Biochemist: The target is an Hpt domain-containing protein from Blautia: MNLAECYGEMGADYQGTMQRLCSEKLIERIVLKFLEDPSFGQLQEGLEMHNHQQAFQAAHTLKGISQNLGFTKLGEASAELTDSLRKALDSTAYVQFEQVKSEYTTAIRTIEKYREGK

The starting nanobody, numbered sequentially, is: QVQLQESGGGLEQAGDSLRLSCAASGLISGNVIIGWFRQAPGKEREFVAYIRLITDRTYYTNSVKGRFTISRDNAKNTVYLQMNSLKPEDTAVYYCARRRPGVPGVGAEDFDYWGQGTQVTVSS

The predicted pose of the binder on its target:
């Protein structure tokens, strides 16, 4: 599958990302680099260790990366979690994390599929 | 904080099967890759297979494709290497390890948190 189909499969905004970054080669490079981005792991670890500062910083970073890449669903889930973590580390954050994990897993799986088929 | 422990090694005959386990203790979170390596006498550690835990996506070195299967259990704390159709050249100490975050390679230098290893010996 091509890069536009990869975005379509994860419900991401390819057209908006192309307008911002103006280069399919650049988009492909940073999408593939996302497979190795540590932010989700840092978020999950922060929540598991009850480390509020680490969880907030990681959620905020993941939100920013997702928005830059046009990963609309992951970006929205990460933004919601970031807003909750700005206030407190409580049960709401742990519930919202499950949606972030679901969207992140979908994104990673789709990008892996794209990489294998190119 | 992560500790990995291999088990299940032994002496087998060519054509036999053997299942290795890699038990993890400590936190294994996020987008983690767990790999198997092996080291034959007088040689360097060589990559065998990995699994990305969040997606269960697998990758194998060419010499083991179709014979070896990497997997994990539902508890997510144990990774397995099923080795079928064993050959004498599979004789080695087998190690599991975690790939360093942010590093995309499959060289031994790209992995940290190594287990102690388990011996697999395959006779003719």
């Amino acid at each position: 599958m091509n890069l536009a189909e990869c975005y379509g499969e994860m419900g991401a905004d390819y057209q908006g990302t192309m307008q911002r970054l103006c280069s399919e080669k650049l988009i492909e490079r940073i999408v593939l680099k996302f497979l190795e981005d540590p932010s989700f792991g840092q978020l999950q670890e922060g929540l598991e260790m009850h480390n509020h500062q680490q969880a907030f910083q990681a959620a905020h970073t993941l939100k920013g990366i997702s928005q830059n890449l046009g990963f609309t669903k992951l970006g929205e889930a990460s933004a919601e979690l970031t807003d909750s973590l700005r206030k407190a580390l409580d049960s709401t954050a742990y519930v919202q994390f499950e949606q972030v994990k679901s969207e992140y897993t979908t994104a990673i799986r789709t990008i892996e599929k794209y990489r294998e088929g190119k | 904080q992560v500790q990995l422990q291999e088990s299940g090694g032994g002496l087998e005959q060519a054509g036999d099967s053997l299942r290795l386990s890699c038990a993890a203790s400590g936190l294994i979170s996020g987008n983690v890759i767990i790999g198997w390596f092996r080291q034959a006498p007088g040689k360097e550690r060589e990559f065998v297979a990995y699994i990305r835990l969040i997606t269960d996506r697998t990758y194998y070195t060419n010499s083991v494709k179709g014979r070896f299967t990497i997997s994990r259990d539902n508890a997510k704390n144990t990774v397995y290497l099923q080795m079928n159709s064993l050959k004498p050249e599979d004789t080695a100490v087998y190690y599991c390890a975690r790939r360093r975050p942010g590093v995309p390679g499959v060289g031994a230098e790209d992995f940290d948190y190594w287990g102690q290893g388990t011996q697999v010996t395959v006779s003719s």

Structural biologist: All structures and effects here are computed, and none is confirmed by experiment.

Biochemist: What does Gly102Arg do in the binder's CDR3?

Structural biologist: The predicted effect is negative. Glycine only grazes target Glu36, whereas the arginine mutant makes a backbone hydrogen bond with it and rests against target Pro38. However, binder Ser29 loses its hydrogen bond to target Glu48, which may outweigh those gains.

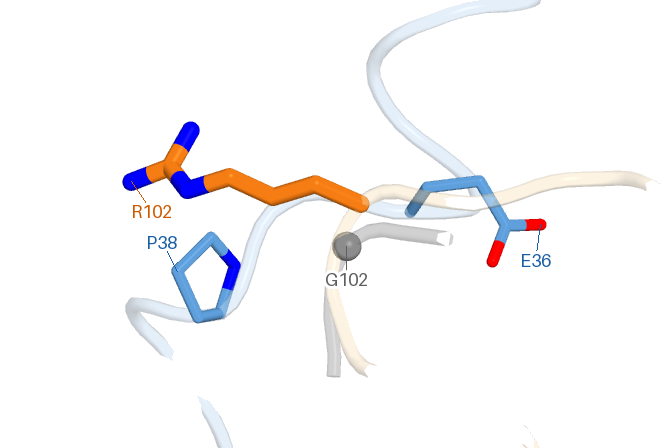
Gly102Arg beside target Glu36 and Pro38, with the old side chain gray, the new one orange and target residues blue. In every panel, a dashed line is a polar contact in that particular model; only those that persist from model to model count as bonds in the text.

Biochemist: And Thr55Ser, in CDR2?

Structural biologist: Computed binding goes down. Serine keeps the hydrogen bond to target Glu112 but loses threonine's packing against Ile108, Arg109 and Glu112. The methyl group seems to provide a useful fit.

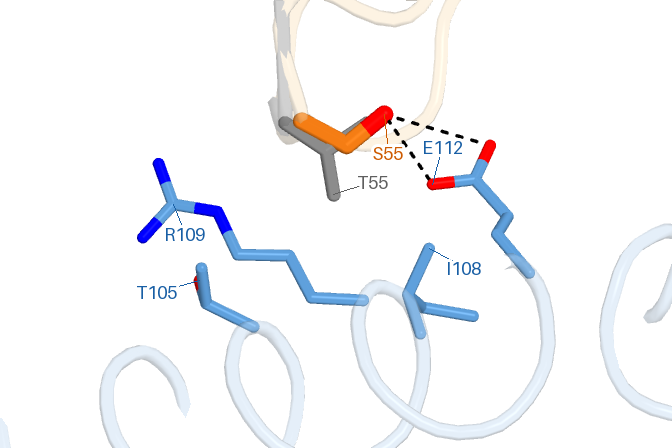
Thr55Ser with target Thr105, Ile108, Arg109 and Glu112.

Biochemist: What about Ser29Asn, Arg57Gln and Gly102Pro together?

Structural biologist: That mutant is predicted to bind far worse. Asn29 keeps serine's contacts and Pro102 leans on target Glu36, but Gln57 reduces a salt bridge with target Glu116 to a hydrogen bond. Despite some new packing elsewhere, binder Asn31 loses its hydrogen bond to target Tyr104, and binder Arg52 its salt bridge to Glu36. The blame cannot be assigned to one mutation.

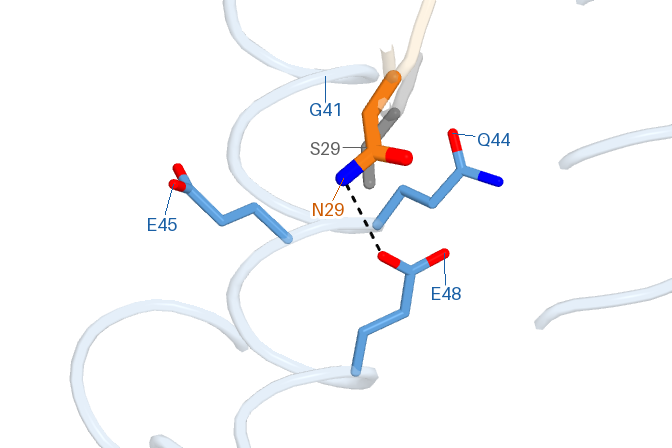
Ser29Asn with target Gly41, Gln44, Glu45 and Glu48.

Biochemist: How does Gly30Thr with Asn31Met and Gly102Asn fare?

Structural biologist: The predicted effect is strongly negative, and the binder cannot be placed reliably. In the incumbent, the best design so far, Gly30's backbone bonds to target Gln44, while Asn31 bonds to target Tyr104 and the Leu35 backbone. Methionine cannot replace those side-chain hydrogen bonds, a plausible part of the loss.

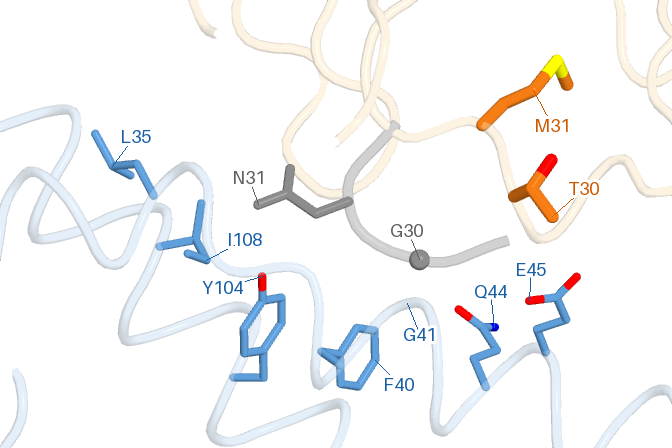
Gly30Thr and Asn31Met, overlaid on the incumbent's pose, near target Leu35, Gln44 and Tyr104.

Biochemist: What happens with Leu27Phe in CDR1?

Structural biologist: Computed binding is essentially unchanged. Leucine touches target Met49, while phenylalanine lies against Gln44 and Glu48 instead, apparently an even trade.

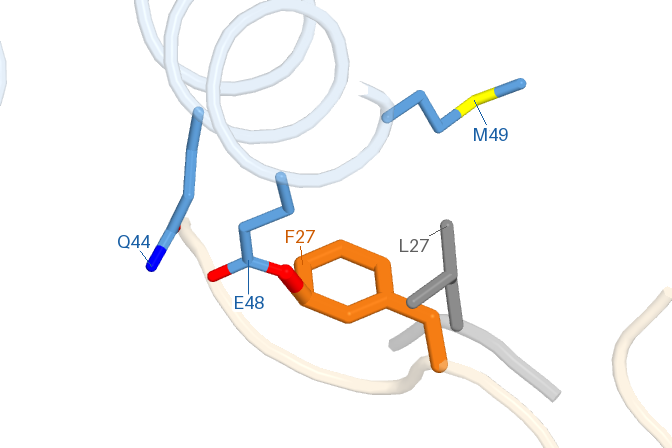
Leu27Phe with target Gln44, Glu48 and Met49.

Biochemist: Next, Gly30Leu, Tyr50Phe and Ile54Thr?

Structural biologist: Computed binding goes down sharply, with no dependable pose. The incumbent's Ile54 sits against target Phe40, Tyr104 and Thr105, a largely hydrophobic patch that smaller, polar threonine may fill poorly. Leucine also adds bulk near target Gln44, while binder Tyr50 has only a marginal contact with target Arg115 to lose.

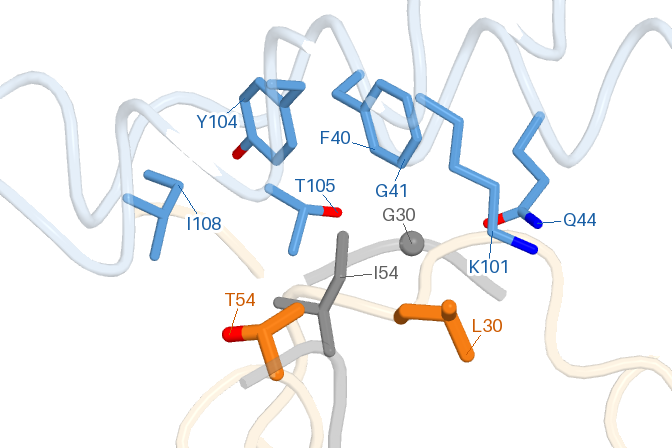
Ile54Thr and Gly30Leu near target Phe40, Gln44, Tyr104 and Thr105.

Biochemist: And Ser29Tyr, Gly102Arg and Pro104Ser?

Structural biologist: This mutant is predicted to bind better and becomes the incumbent. Tyr29 gives up serine's hydrogen bond to target Glu48 but spreads across Gln44, Glu45 and Glu48. Arg102 again reaches the target's Glu36 backbone and Pro38, while Ser104 has less contact with Glu36 than proline. Since Gly102Arg alone is unfavorable, its companions evidently matter; perhaps tyrosine's packing makes that hydrogen bond dispensable.

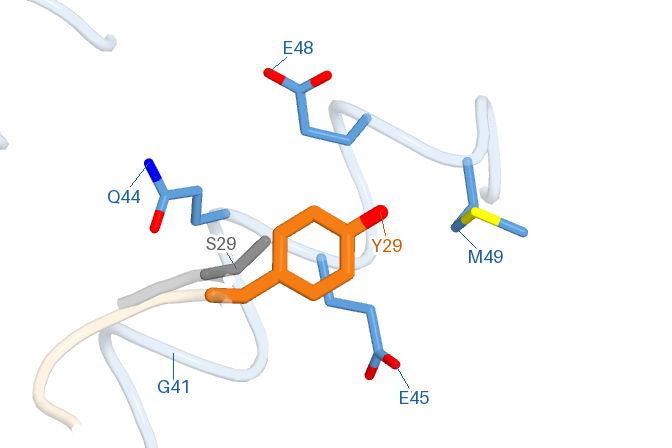
Ser29Tyr with target Gln44, Glu45, Glu48 and Met49.

Biochemist: What does Arg57Tyr do on that background?

Structural biologist: The predicted effect is positive, so it carries forward. Arginine touches target Glu112 and forms a salt bridge with Glu116; tyrosine keeps only the Glu112 contact. The contacts do not explain the gain, although exposed salt bridges often contribute little because water competes for both charges.

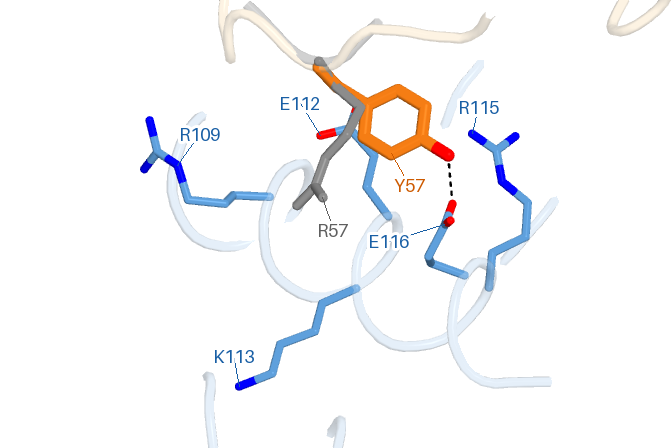
Arg57Tyr with target Glu112, Arg115 and Glu116.

Biochemist: How about Tyr29Trp, Tyr57Arg and Val103Thr?

Structural biologist: Computed binding goes down a long way. Tryptophan extends tyrosine's footprint to target Met49, Arg57 regains the Glu116 salt bridge, and Thr103, like valine, just brushes target Glu36. Undoing the favorable Arg57Tyr probably contributes, but the added contacts give no warning of so large a drop.

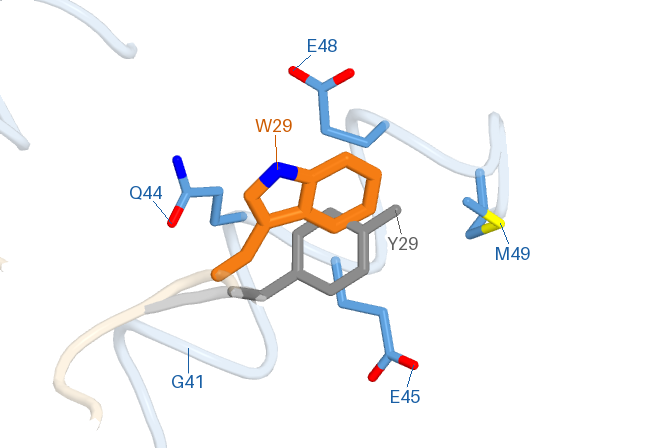
Tyr29Trp with target Gln44, Glu45, Glu48 and Met49.

Biochemist: And Tyr29Leu alone?

Structural biologist: The predicted effect is roughly neutral, and Tyr29 stays. Leucine keeps contact with target Gln44 and Glu48 but loses Glu45, while binder Leu27 picks up Glu48. An aromatic ring appears optional here.

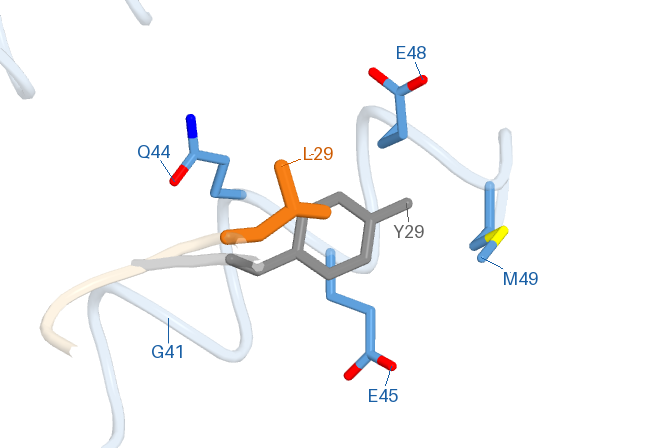
Tyr29Leu with target Gln44, Glu45 and Glu48.

Biochemist: What comes of Tyr29Ser, Gly30Val and Arg52Phe?

Structural biologist: The mutant is predicted to bind much worse, and its placement is uncertain. The incumbent's Arg52 bonds to the target's Leu35 backbone and forms salt bridges with Glu36 and Glu112. Phenylalanine can do neither, though the two CDR1 mutations may also contribute.

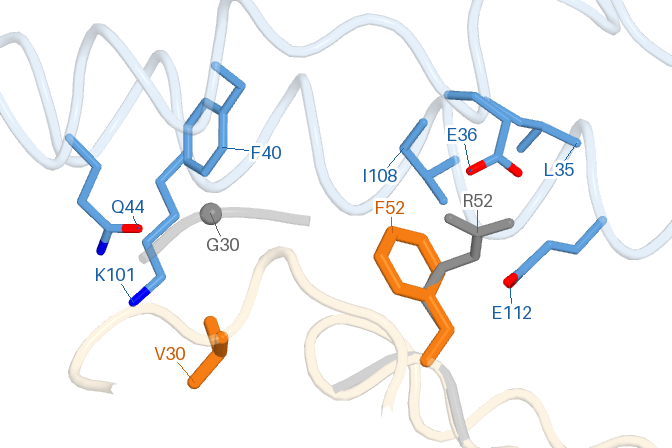
Arg52Phe and Gly30Val, overlaid on the incumbent's pose, near target Leu35, Glu36, Gln44 and Glu112.

Biochemist: And Tyr29Ser with Arg52Gln and Ile54Phe?

Structural biologist: Again the predicted effect is strongly negative, without a trustworthy pose. Glutamine can donate hydrogen bonds but lacks arginine's reach and charge, and phenylalanine may crowd the site that isoleucine occupies against target Phe40 and Tyr104.

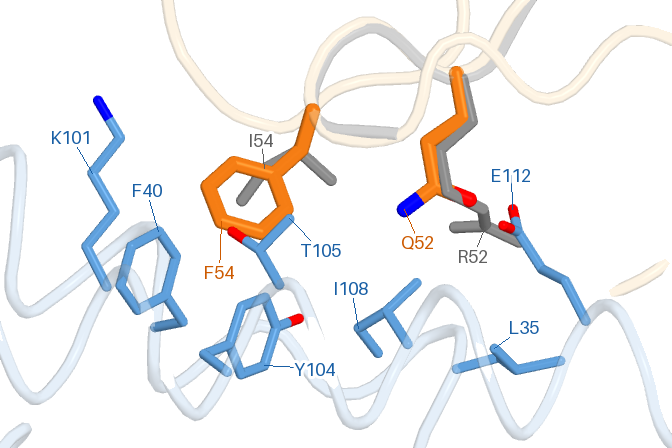
Arg52Gln and Ile54Phe, overlaid on the incumbent's pose, near target Leu35, Phe40, Tyr104 and Glu112.

Biochemist: What about Tyr29Asp, Arg52Val and Ile54Leu?

Structural biologist: Computed binding goes down steeply, and no convincing complex emerges. Aspartate would bring negative charge near target Glu45 and Glu48, valine cannot make arginine's polar contacts, and leucine branches differently from isoleucine. Losing Arg52 is common to these three mutants, which suggests its importance without isolating it.

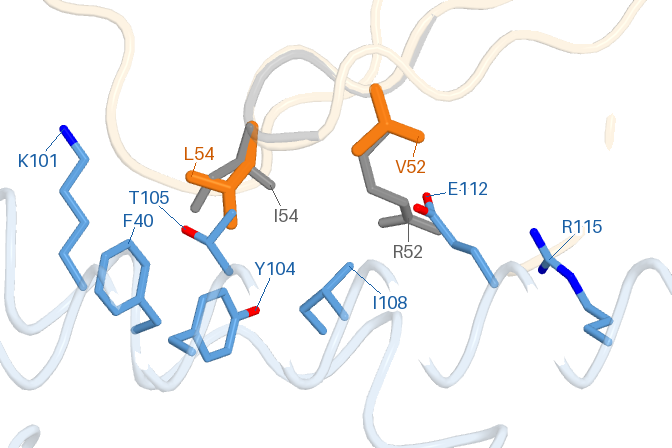
Ile54Leu and Arg52Val, overlaid on the incumbent's pose, near target Phe40, Tyr104, Ile108 and Glu112.

Biochemist: How do Tyr57Phe, Arg102Lys and Ser104Leu perform?

Structural biologist: Together they are predicted to bind far worse. Phe57 adds target Glu116 to tyrosine's Glu112 contact, Lys102 keeps arginine's interactions, and Leu104 sits more closely against target Glu36. These contacts leave the drop unexplained, though two of the mutations put purely hydrophobic side chains against glutamates.

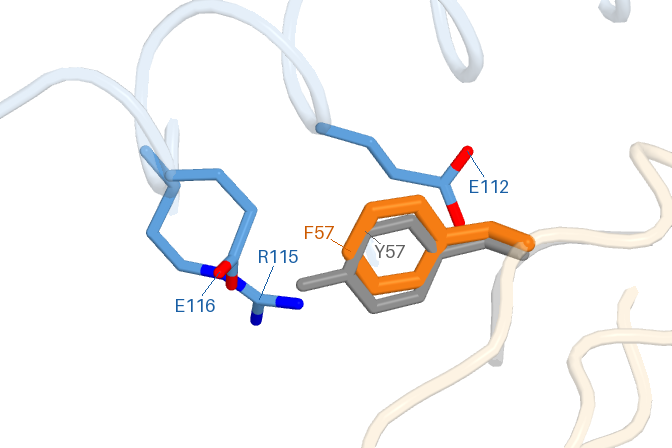
Tyr57Phe with target Glu112, Arg115 and Glu116.

Biochemist: What does Asn31Met do by itself?

Structural biologist: Its predicted effect is large and negative. Methionine moves toward target Pro38 and Gly41, giving up asparagine's hydrogen bonds to Tyr104 and the Leu35 backbone, along with its packing against Tyr104. A short polar side chain seems to anchor CDR1 here.

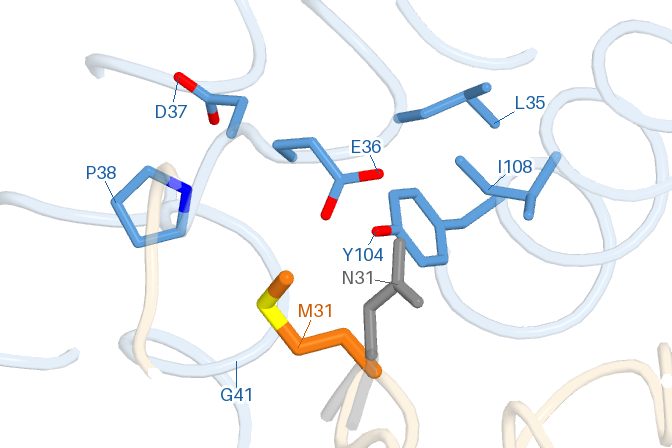
Asn31Met with target Leu35, Pro38, Gly41 and Tyr104.

Biochemist: And Tyr29Ser, Gly30Asp and Asn31Asp?

Structural biologist: Computed binding goes up, making this the incumbent. Asp30 retains the backbone bond to target Gln44, adds a second hydrogen bond there and forms a salt bridge with Lys101. Asp31 loses the Leu35 bond but keeps the one to Tyr104 and also touches Phe40. Ser29 trades tyrosine's packing for a hydrogen bond to Gln44, and binder Ile28 settles against target Glu45 and Glu48. Binder Arg52 loses its Glu36 salt bridge but escapes the like charge of target Arg115 and meets Ile108. The gain belongs to the three mutations jointly.

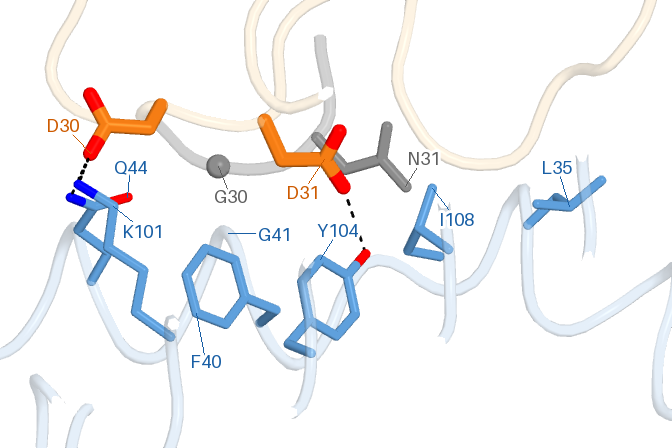
Asn31Asp and Gly30Asp with target Phe40, Gln44, Lys101 and Tyr104.

Biochemist: What about Ile28Asp, Asp30His and Tyr57Ser?

Structural biologist: This mutant is predicted to bind much worse. Asp28 loses isoleucine's contact with target Glu48 and puts a negative charge beside Glu45. His30 loses the Lys101 salt bridge and the extra bond to Gln44, and Ser57 replaces ring packing against target Glu112 with a hydrogen bond. Any of these could contribute.

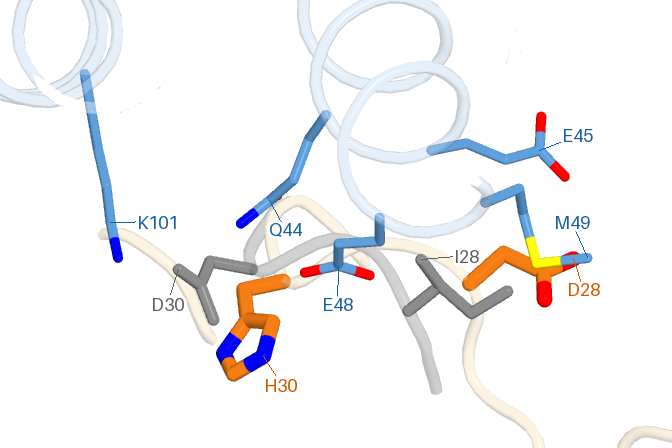
Asp30His and Ile28Asp with target Gln44, Glu45, Glu48 and Lys101.

Biochemist: And Asp30Gly, Asp31Asn and Tyr57Lys?

Structural biologist: The predicted effect is heavily negative. Asn31 recovers the target's Leu35 backbone and Lys57 forms a salt bridge with Glu116, but Gly30 cannot reach Lys101. Binder Ile28 and Ser29 lose their contacts, and Arg52 regains Glu36 while approaching Arg115 again. This fits the aspartates organizing CDR1, though losing Tyr57 may matter too.

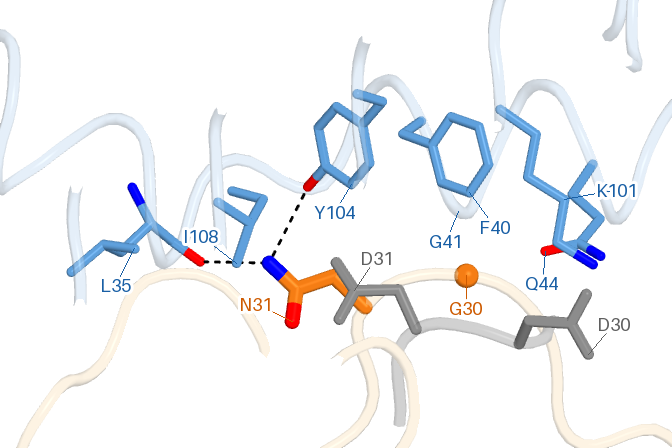
Asp31Asn and Asp30Gly with target Leu35, Gln44, Lys101 and Tyr104.

Biochemist: Which design is best overall?

Structural biologist: The one carrying Gly30Asp, Asn31Asp, Arg57Tyr, Gly102Arg and Pro104Ser. It has a confidently modelled interface and is predicted to bind far better than the start: QVQLQESGGGLEQAGDSLRLSCAASGLISDDVIIGWFRQAPGKEREFVAYIRLITDYTYYTNSVKGRFTISRDNAKNTVYLQMNSLKPEDTAVYYCARRRPRVSGVGAEDFDYWGQGTQVTVSS

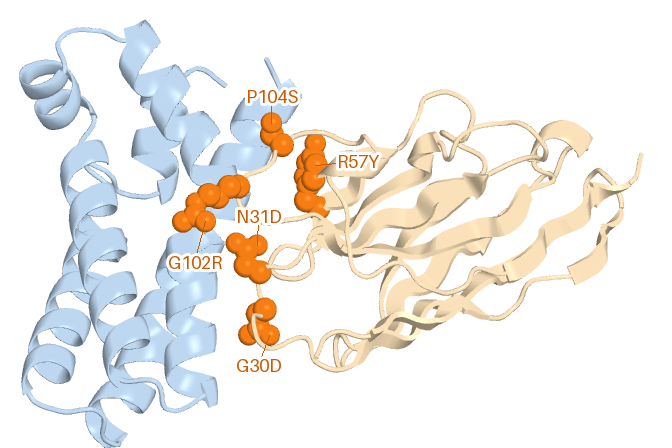
The whole final complex, with the target pale blue, the binder pale orange and side chains that differ from the start as orange spheres.

Biochemist: So what does this target want from a binder?

Structural biologist: In CDR1, the predictions favor short polar side chains: Asp30 facing target Gln44 and Lys101, and aspartate or asparagine at 31 bonding to target Tyr104. Binder Ile28 covers target Glu45 and Glu48, while positions 27 and 29 tolerate some variation.

In CDR2, they favor Arg52 reaching the target's Leu35 backbone, Ile54 on the patch around Phe40 and Tyr104, Thr55 combining packing with a hydrogen bond to Glu112, and tyrosine over arginine at 57. The case for Arg52 and Ile54 rests on combined mutations. In CDR3, Arg99 pairs with target Glu36, and Arg102 and Ser104 are favored only as part of a combination.

The predictions argue against methionine at binder position 31 and serine at 55. More tentatively, avoid hydrophobic bulk at 30, acidic side chains at 28 or 29, and positive charge at 57, even where it offers a salt bridge.